Our target is an aspartyl protease from Alteribacillus.

Here is its sequence: MDLTVQNGLLTTTMTIFFQNKSLTVDEIIIDTGSTHTMISADVVSDIDITYQNNDPIYEAYGIGGSAYFFTKTMDEIHIGSYVWTHHPIDIGTLPPRHNGLIGLDLLMKQPLMIDFQKQILHSSMKNTSM

And here is the minibinder we start from: SPERYERWTVKYKNKKGEDKTATLIIYLDENGDAYDVELIAEDEEDEDIIEKILAFLRLYFRKRR

Folding the sequences together gives this model.
Amino acid sequence: MDLTVQNGLLTTTMTIFFQNKSLTVDEIIIDTGSTHTMISADVVSDIDITYQNNDPIYEAYGIGGSAYFFTKTMDEIHIGSYVWTHHPIDIGTLPPRHNGLIGLDLLMKQPLMIDFQKQILHSSMKNTSM
Amino acid sequence: SPERYERWTVKYKNKKGEDKTATLIIYLDENGDAYDVELIAEDEEDEDIIEKILAFLRLYFRKRR
Repeated sequence: MDLTVQNGLLTTTMTIFFQNKSLTVDEIIIDTGSTHTMISADVVSDIDITYQNNDPIYEAYGIGGSAYFFTKTMDEIHIGSYVWTHHPIDIGTLPPRHNGLIGLDLLMKQPLMIDFQKQILHSSMKNTSM
Repeated sequence: SPERYERWTVKYKNKKGEDKTATLIIYLDENGDAYDVELIAEDEEDEDIIEKILAFLRLYFRKRR
């Protein structure tokens, strides 16, 4: 699948499914430096992914100090032909022009490779005939 | 008339990594929309963390419109 470069970063489109609703988010950054996948709270507010009673609040530490987020488990996550089921996504405040980050929690669970020169994401396994 | 509000539980970890809870009070207007929130720590040692969590939650609730 083709990737897109935005502001010097590799990005792709991700679709999330949560309780009978879905949202497709463009310009999600592929970030091998992140252990967790995150979506901006601004992006998901329209589909009722909201902080709820008893949702845990977690803390992320970074160079700029601490940030807080909550986590929601998606029914499905789609990136191209890759699918994750029953997988958590962190919801928090991200810098402007940042819709989200795809972290190693998703990337390492699929047999995928990135060709940086061709800007494509493809399977690390030899395709079986279909 | 009495204020309308909800009480929610917020789970967090303190600086020592211990599991803690706090009470979120969500004040509701006549349309049932949140217009203010408070976060009350069970542990007074956590007031600085609670202020930061409240600041995050306040921004989220203000963006609901």

Every structure and outcome you will meet is computed, and none is measured in an assay.

## Trial 1: V10I

We begin on the binder's first strand, where V10 rests against the target's Y51. Swapping in V10I is predicted to leave us with a weaker binder. The variant cannot be placed on the target with confidence, so we have no new contacts to inspect, but perhaps there is no room for the extra methyl group. The starting design remains our best so far, the incumbent.

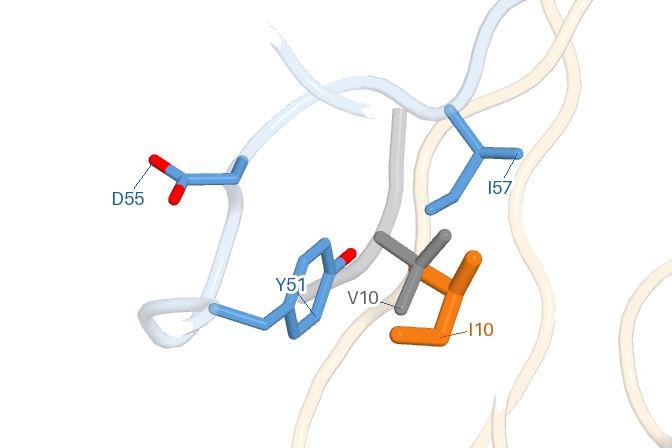
V10I is shown with the old side chain in gray, the new one in orange, and target residues Y51, D55 and I57 in blue. Here and below, any dashes link polar atoms that lie close in one sampled model; the description keeps to bonds found in a majority of the models.

## Trial 2: Y60A

Over on the binder's first helix, Y60 lies against the target's A41, T50 and F70, and Y60A removes its ring. The predicted affinity, set against the incumbent, comes out about even. Alanine only grazes those residues and the target's Y51, which suggests that tyrosine brings little net benefit for all its bulk. The incumbent stays.

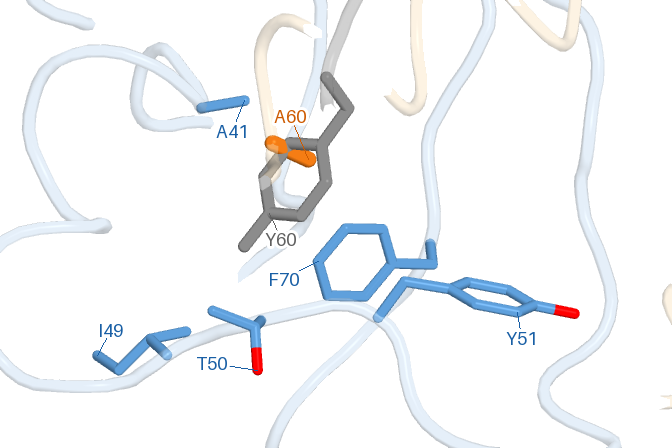
Y60A appears with target residues A41, I49, T50, Y51 and F70.

## Trial 3: K13F

K13F puts an aromatic ring on the first strand, where lysine just brushes the target's I57. What it produces in the prediction is essentially unaltered binding. The phenylalanine does settle against the target's Y58, but that contact seems to be worth little, and we leave the edit behind.

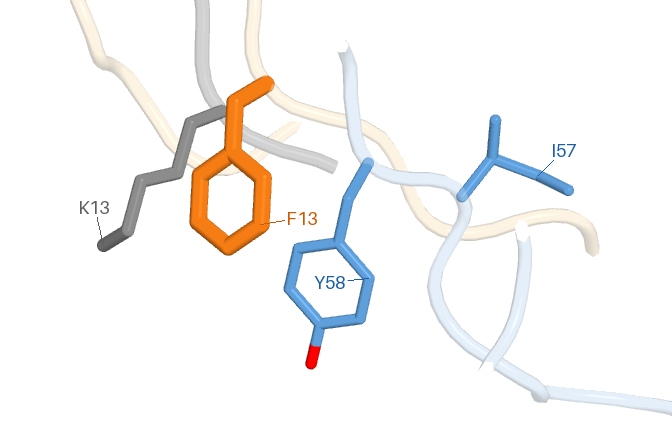
K13F is drawn beside the target's I57 and Y58.

## Trial 4: W8N

Now take W8, on the same strand, which spreads across the target's Y51, Q52 and N53. The W8N variant, set against the incumbent, is predicted to be a weaker binder. No reliable pose emerges. A small, polar asparagine probably cannot cover the surface that tryptophan does.

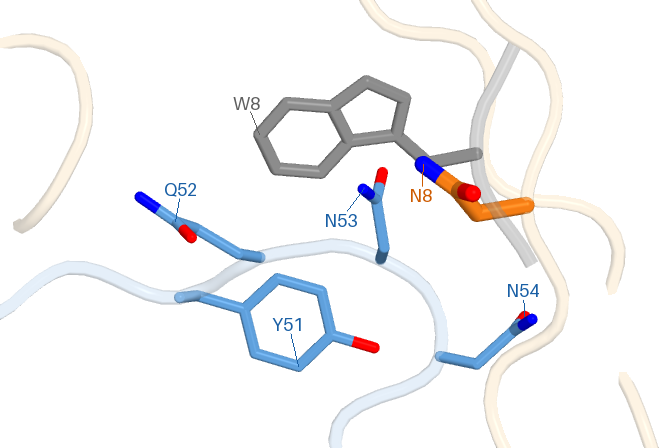
W8N is shown with the target's Y51, Q52, N53 and N54.

## Trial 5: W8Y

What if we offer that same stretch of target, Y51 to N53, a different aromatic ring? Swapping in W8Y is expected to weaken binding. The placement is again uncertain, but we can infer that being aromatic is not enough here.

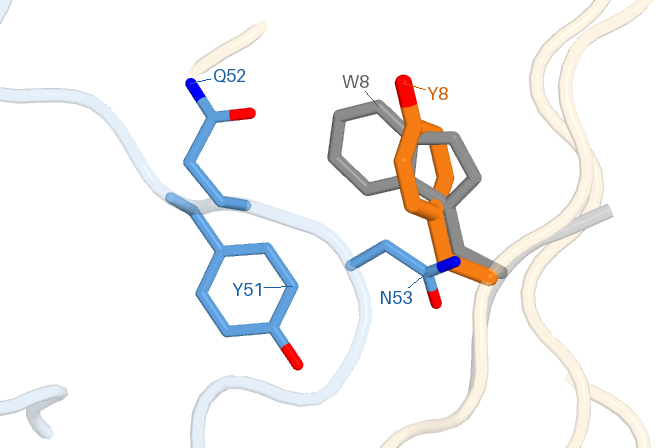
W8Y is laid onto the earlier design's pose, beside target residues Y51, Q52 and N53.

## Trial 6: K13I

We return to the binder's K13 and its glancing contact with the target's I57, this time with K13I. The modelled affinity comes out roughly level with the incumbent's. Isoleucine finds no lasting partner on the target. With three quite different side chains faring alike, this position looks peripheral, and lysine stays.

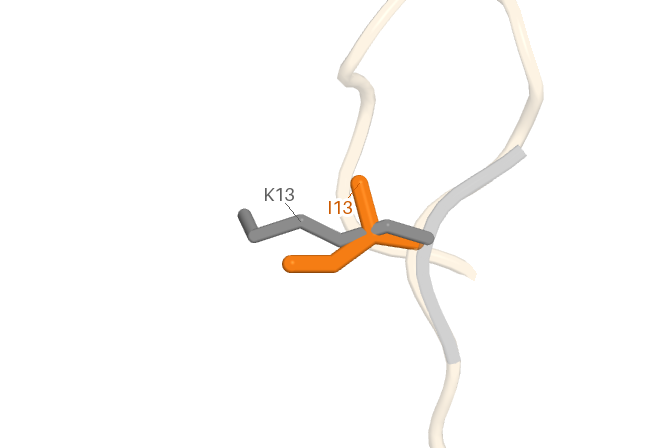
K13I is shown with no target residue near enough to draw.

## Trial 7: W8M

W8M puts a flexible, hydrophobic chain where tryptophan meets the target's Y51, Q52 and N53. What this produces is weaker predicted binding, with no dependable pose to examine. Asparagine, tyrosine and methionine all fall short, so the target probably favors the broad, flat double ring of tryptophan. We keep W8.

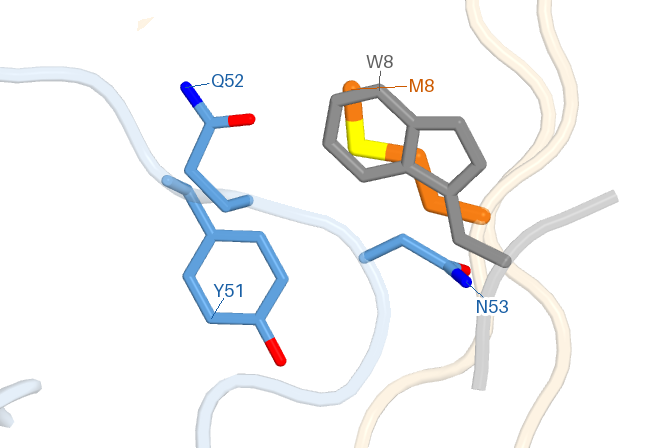
W8M appears alongside the target's Y51, Q52 and N53.

## Trial 8: F56L

On the helix, the binder's F56 nestles among the target's I57, Y68, F69, F70 and G92. The F56L variant is computed to be a weaker binder than the incumbent, so F56 stays. We cannot say with confidence how the variant sits. Leucine is still hydrophobic, but it plausibly lacks the reach and flat face to fill this aromatic patch.

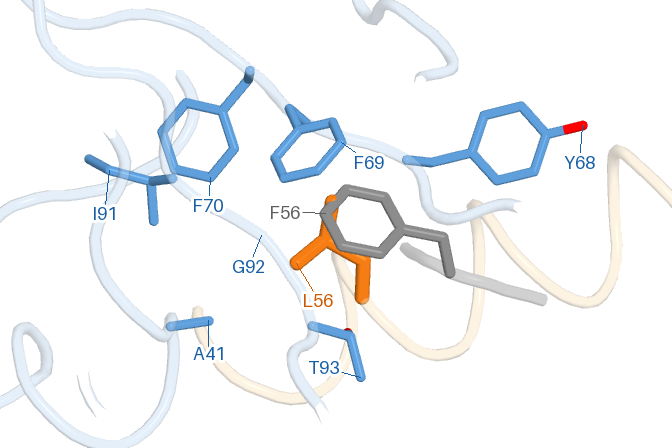
F56L is drawn among target residues A41, Y68, F69, F70, I91, G92 and T93.

## Trial 9: Y60F

Y60F removes only the hydroxyl from the ring that meets the target's A41, T50 and F70. Swapping it in is predicted to give a far stronger binder, and this becomes the incumbent.

Phenylalanine keeps those neighbors and adds the target's I91, while elsewhere the binder's R64 gains a salt bridge to the target's D46. The likely explanation is that this largely nonpolar site welcomes a ring but makes a buried hydroxyl costly. That would also account for alanine, which gives up the benefit and the cost together.

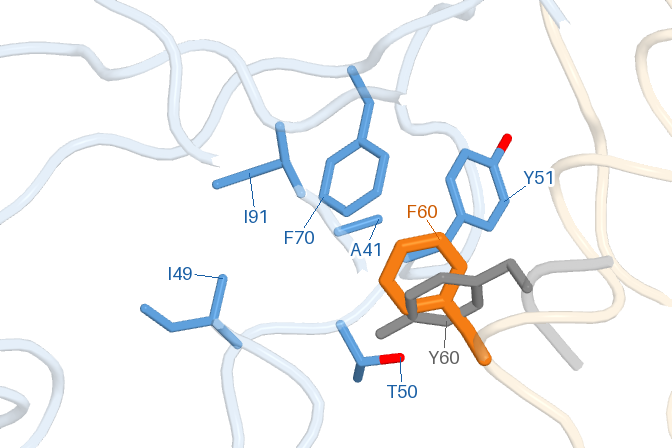
Y60F is shown with the target's A41, I49, T50, Y51, F70 and I91.

## Trial 10: D33E

With F60 in place, D33E lengthens an acidic side chain in a binder loop that has no persistent contact with the target. The predicted affinity comes out about even with the incumbent's. Glutamate keeps the charge and finds no stable partner either, so we pass over it.

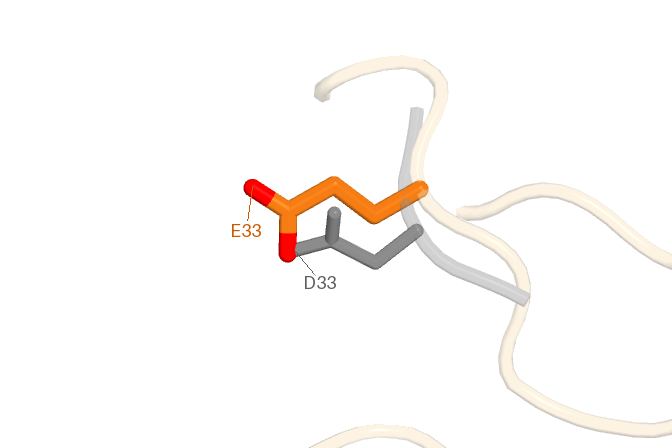
D33E appears without target residues, since none is close enough.

## Trial 11: K11P

In the incumbent's first strand, K11 leans on the target's P56 and shares a backbone hydrogen bond with the target's I57. What K11P produces is far tighter predicted binding, and we carry it forward with Y60F.

Proline keeps both contacts and also meets the target's N54, as lysine does in the starting design. The salt bridge from the binder's R64 to the target's D46 disappears. Proline often disrupts strands because it has no amide hydrogen to donate, but its carbonyl can still accept a hydrogen bond. Here its rigid ring may hold the backbone in a shape that suits the target's loop.

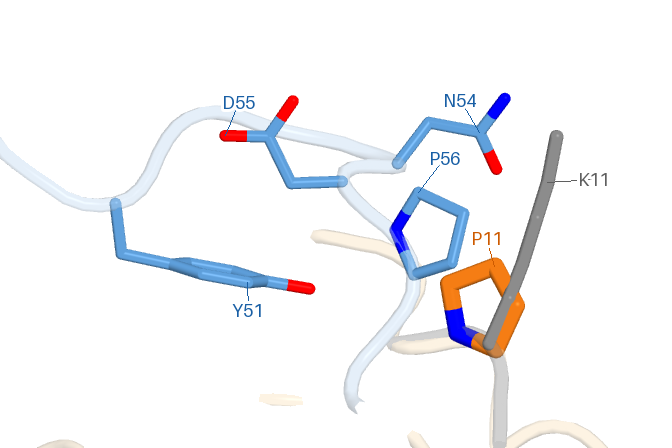
K11P is drawn beside target residues Y51, N54, D55 and P56.

## Trial 12: K52E

K52E reverses a charge on the helix, where lysine lies along the target's Y68. Set against the incumbent, the variant is modelled as a roughly equivalent binder. Glutamate still touches Y68 and now hydrogen-bonds to it, but it also sits near the target's negatively charged E59. Meanwhile the binder's I49 reaches the target's Y68, and its R64 bridges to the target's D46 again. The repulsion may cancel those gains, and we keep K52.

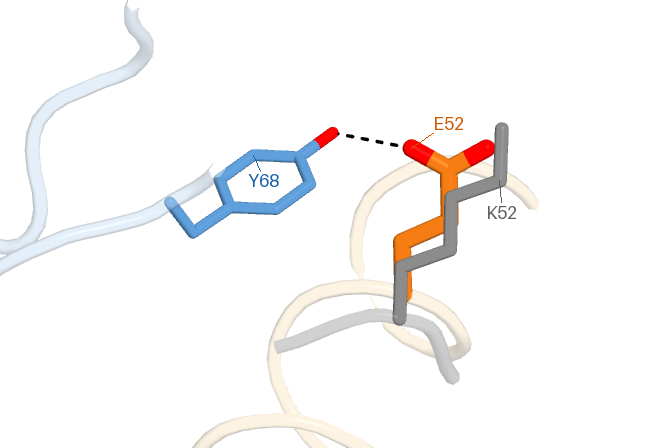
K52E is shown next to the target's Y68.

## Trial 13: K15R

The binder's K15 sits in a loop with no regular partner on the target. Swapping in K15R is predicted to leave an about equally good binder. Arginine finds no partner either, and although the binder's F61 loses touch with the target's Y51, that seems to cost little. The incumbent stands.

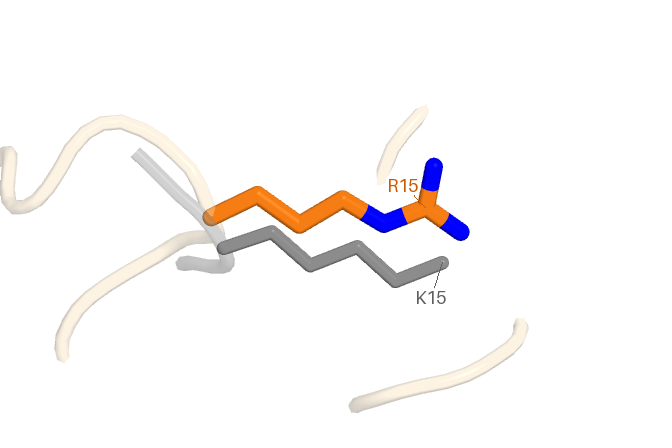
K15R is pictured with no target residue in drawing range.

## Trial 14: K20Q

On the binder's second strand, K20Q removes a positive charge from a position that does not consistently touch the target. The computed affinity comes out much the same as the incumbent's. Glutamine is just as unengaged, which probably explains the indifference, and K20 remains.

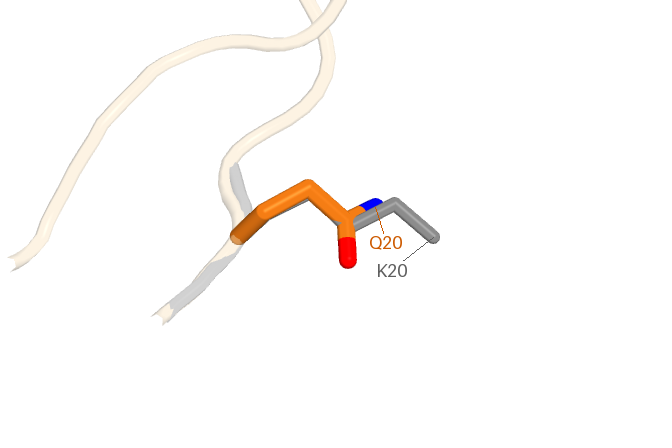
K20Q is shown, with the target too distant for any residue to be drawn.

## Trial 15: D33E

We meet D33E again, now in a design carrying P11, where the loop aspartate still has no lasting hold on the target. What it produces is practically unaltered predicted binding. Glutamate has no hold either. Elsewhere the binder's V10 picks up the target's I57, to no evident benefit, and we keep D33.

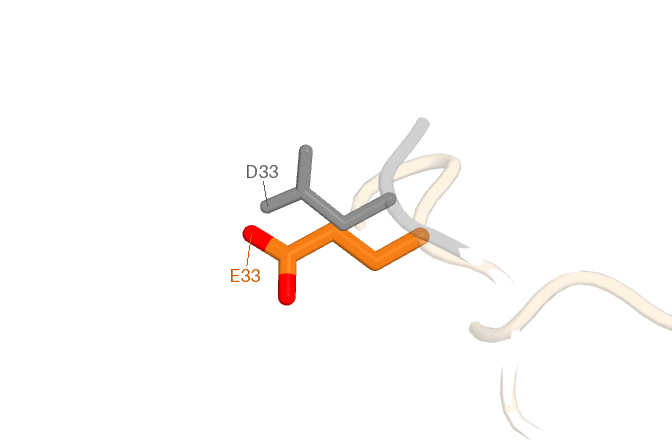
D33E is seen with no target residue close enough to include.

## Trial 16: V10D

V10D brings a negative charge to the first strand, where valine meets the target's Y51. This variant is predicted to be a far weaker binder than the incumbent. Its pose is uncertain, but aspartate probably pays heavily for shedding water in a nonpolar spot. Taken with isoleucine, this suggests that both size and hydrophobicity matter, and V10 stays.

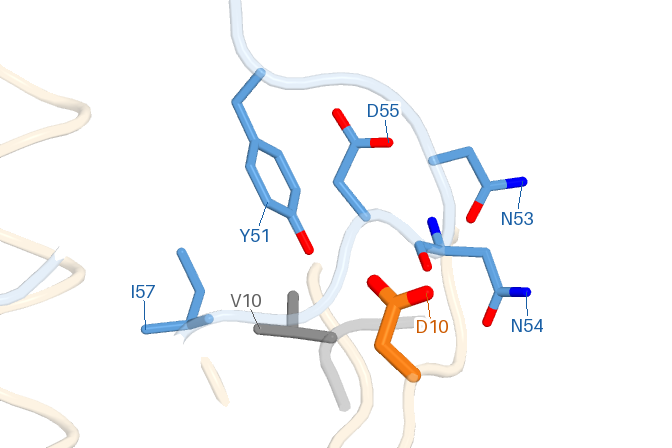
V10D is overlaid on the earlier design's pose, with target residues Y51, N53, N54, D55 and I57.

## Trial 17: P11L

The binder's P11 touches the target's N54 and P56, with a backbone hydrogen bond to the target's I57. Swapping in P11L is expected to leave a far weaker binder, so proline stays. Leucine retains P56 and the hydrogen bond but loses N54, and the binder's F61 parts from the target's Y51. Since both lysine and leucine trail proline by a wide margin, its shape and rigidity seem to count for more than simply being nonpolar.

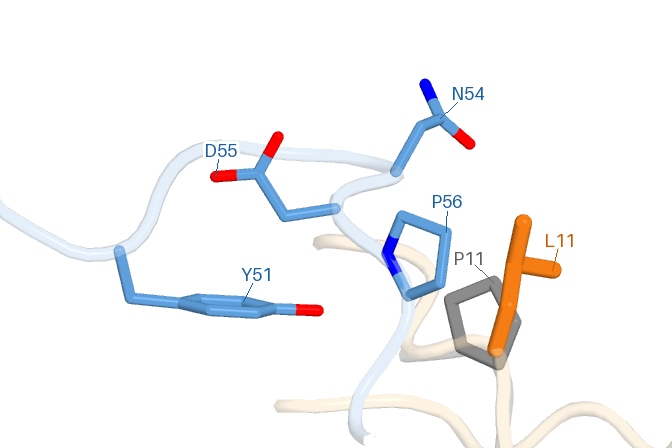
P11L appears with the target's Y51, N54, D55 and P56.

## Trial 18: I53V

I53V trims a methyl group from a helix residue that rests on the target's I57 and Y68. The predicted affinity, set against the incumbent, comes out about even. Valine keeps both partners, and the binder's V10 gains contact with the target's I57. Apparently this spot tolerates a slightly smaller side chain, but the incumbent holds.

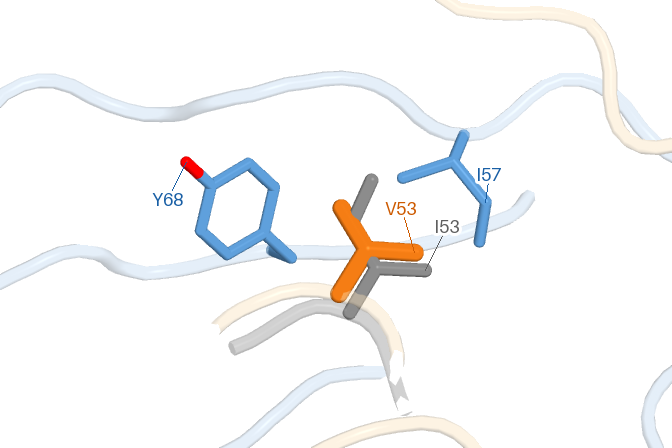
I53V is drawn with target residues I57 and Y68.

## What this target wants

Our best design overall is K11P/Y60F, which has a confidently modelled interface and is predicted to bind far more tightly than the start.

Here is its sequence: SPERYERWTVPYKNKKGEDKTATLIIYLDENGDAYDVELIAEDEEDEDIIEKILAFLRLFFRKRR

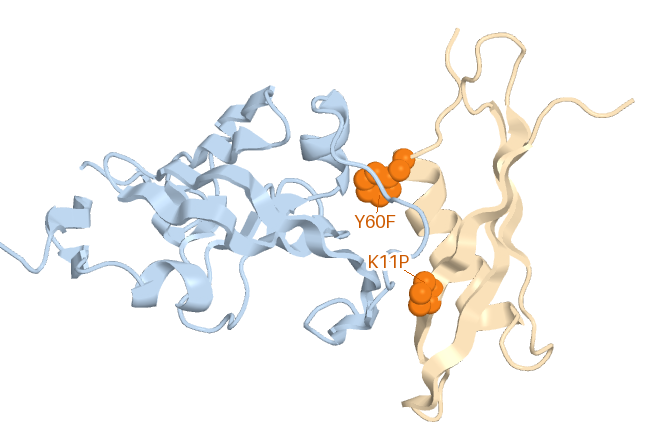
The whole final complex shows the target in pale blue and the binder in pale orange, with the side chains changed by K11P/Y60F as orange spheres.

The predictions favor a binder that holds on with both a strand and a helix. The strand follows the target's loop from Y51 to I57, with backbone hydrogen bonds through the binder's T9 and P11. Among the residues tried, it does best with a broad tryptophan at 8, a compact valine at 10 and a rigid proline at 11.

On the helix, the predictions favor phenylalanine at both 56 and 60, against the patch around the target's F70. The binder's K52 and I53 add contact with the target's Y68 and tolerate some change, while its L57 and nearby F61 meet the target's Y51.

The edits at binder positions 13, 15, 20 and 33 offer no clear predicted gain. What the predictions advise against is a smaller side chain at 8 or 56, extra bulk or a negative charge at 10, a flexible replacement for proline at 11, and a hydroxyl on the ring at 60.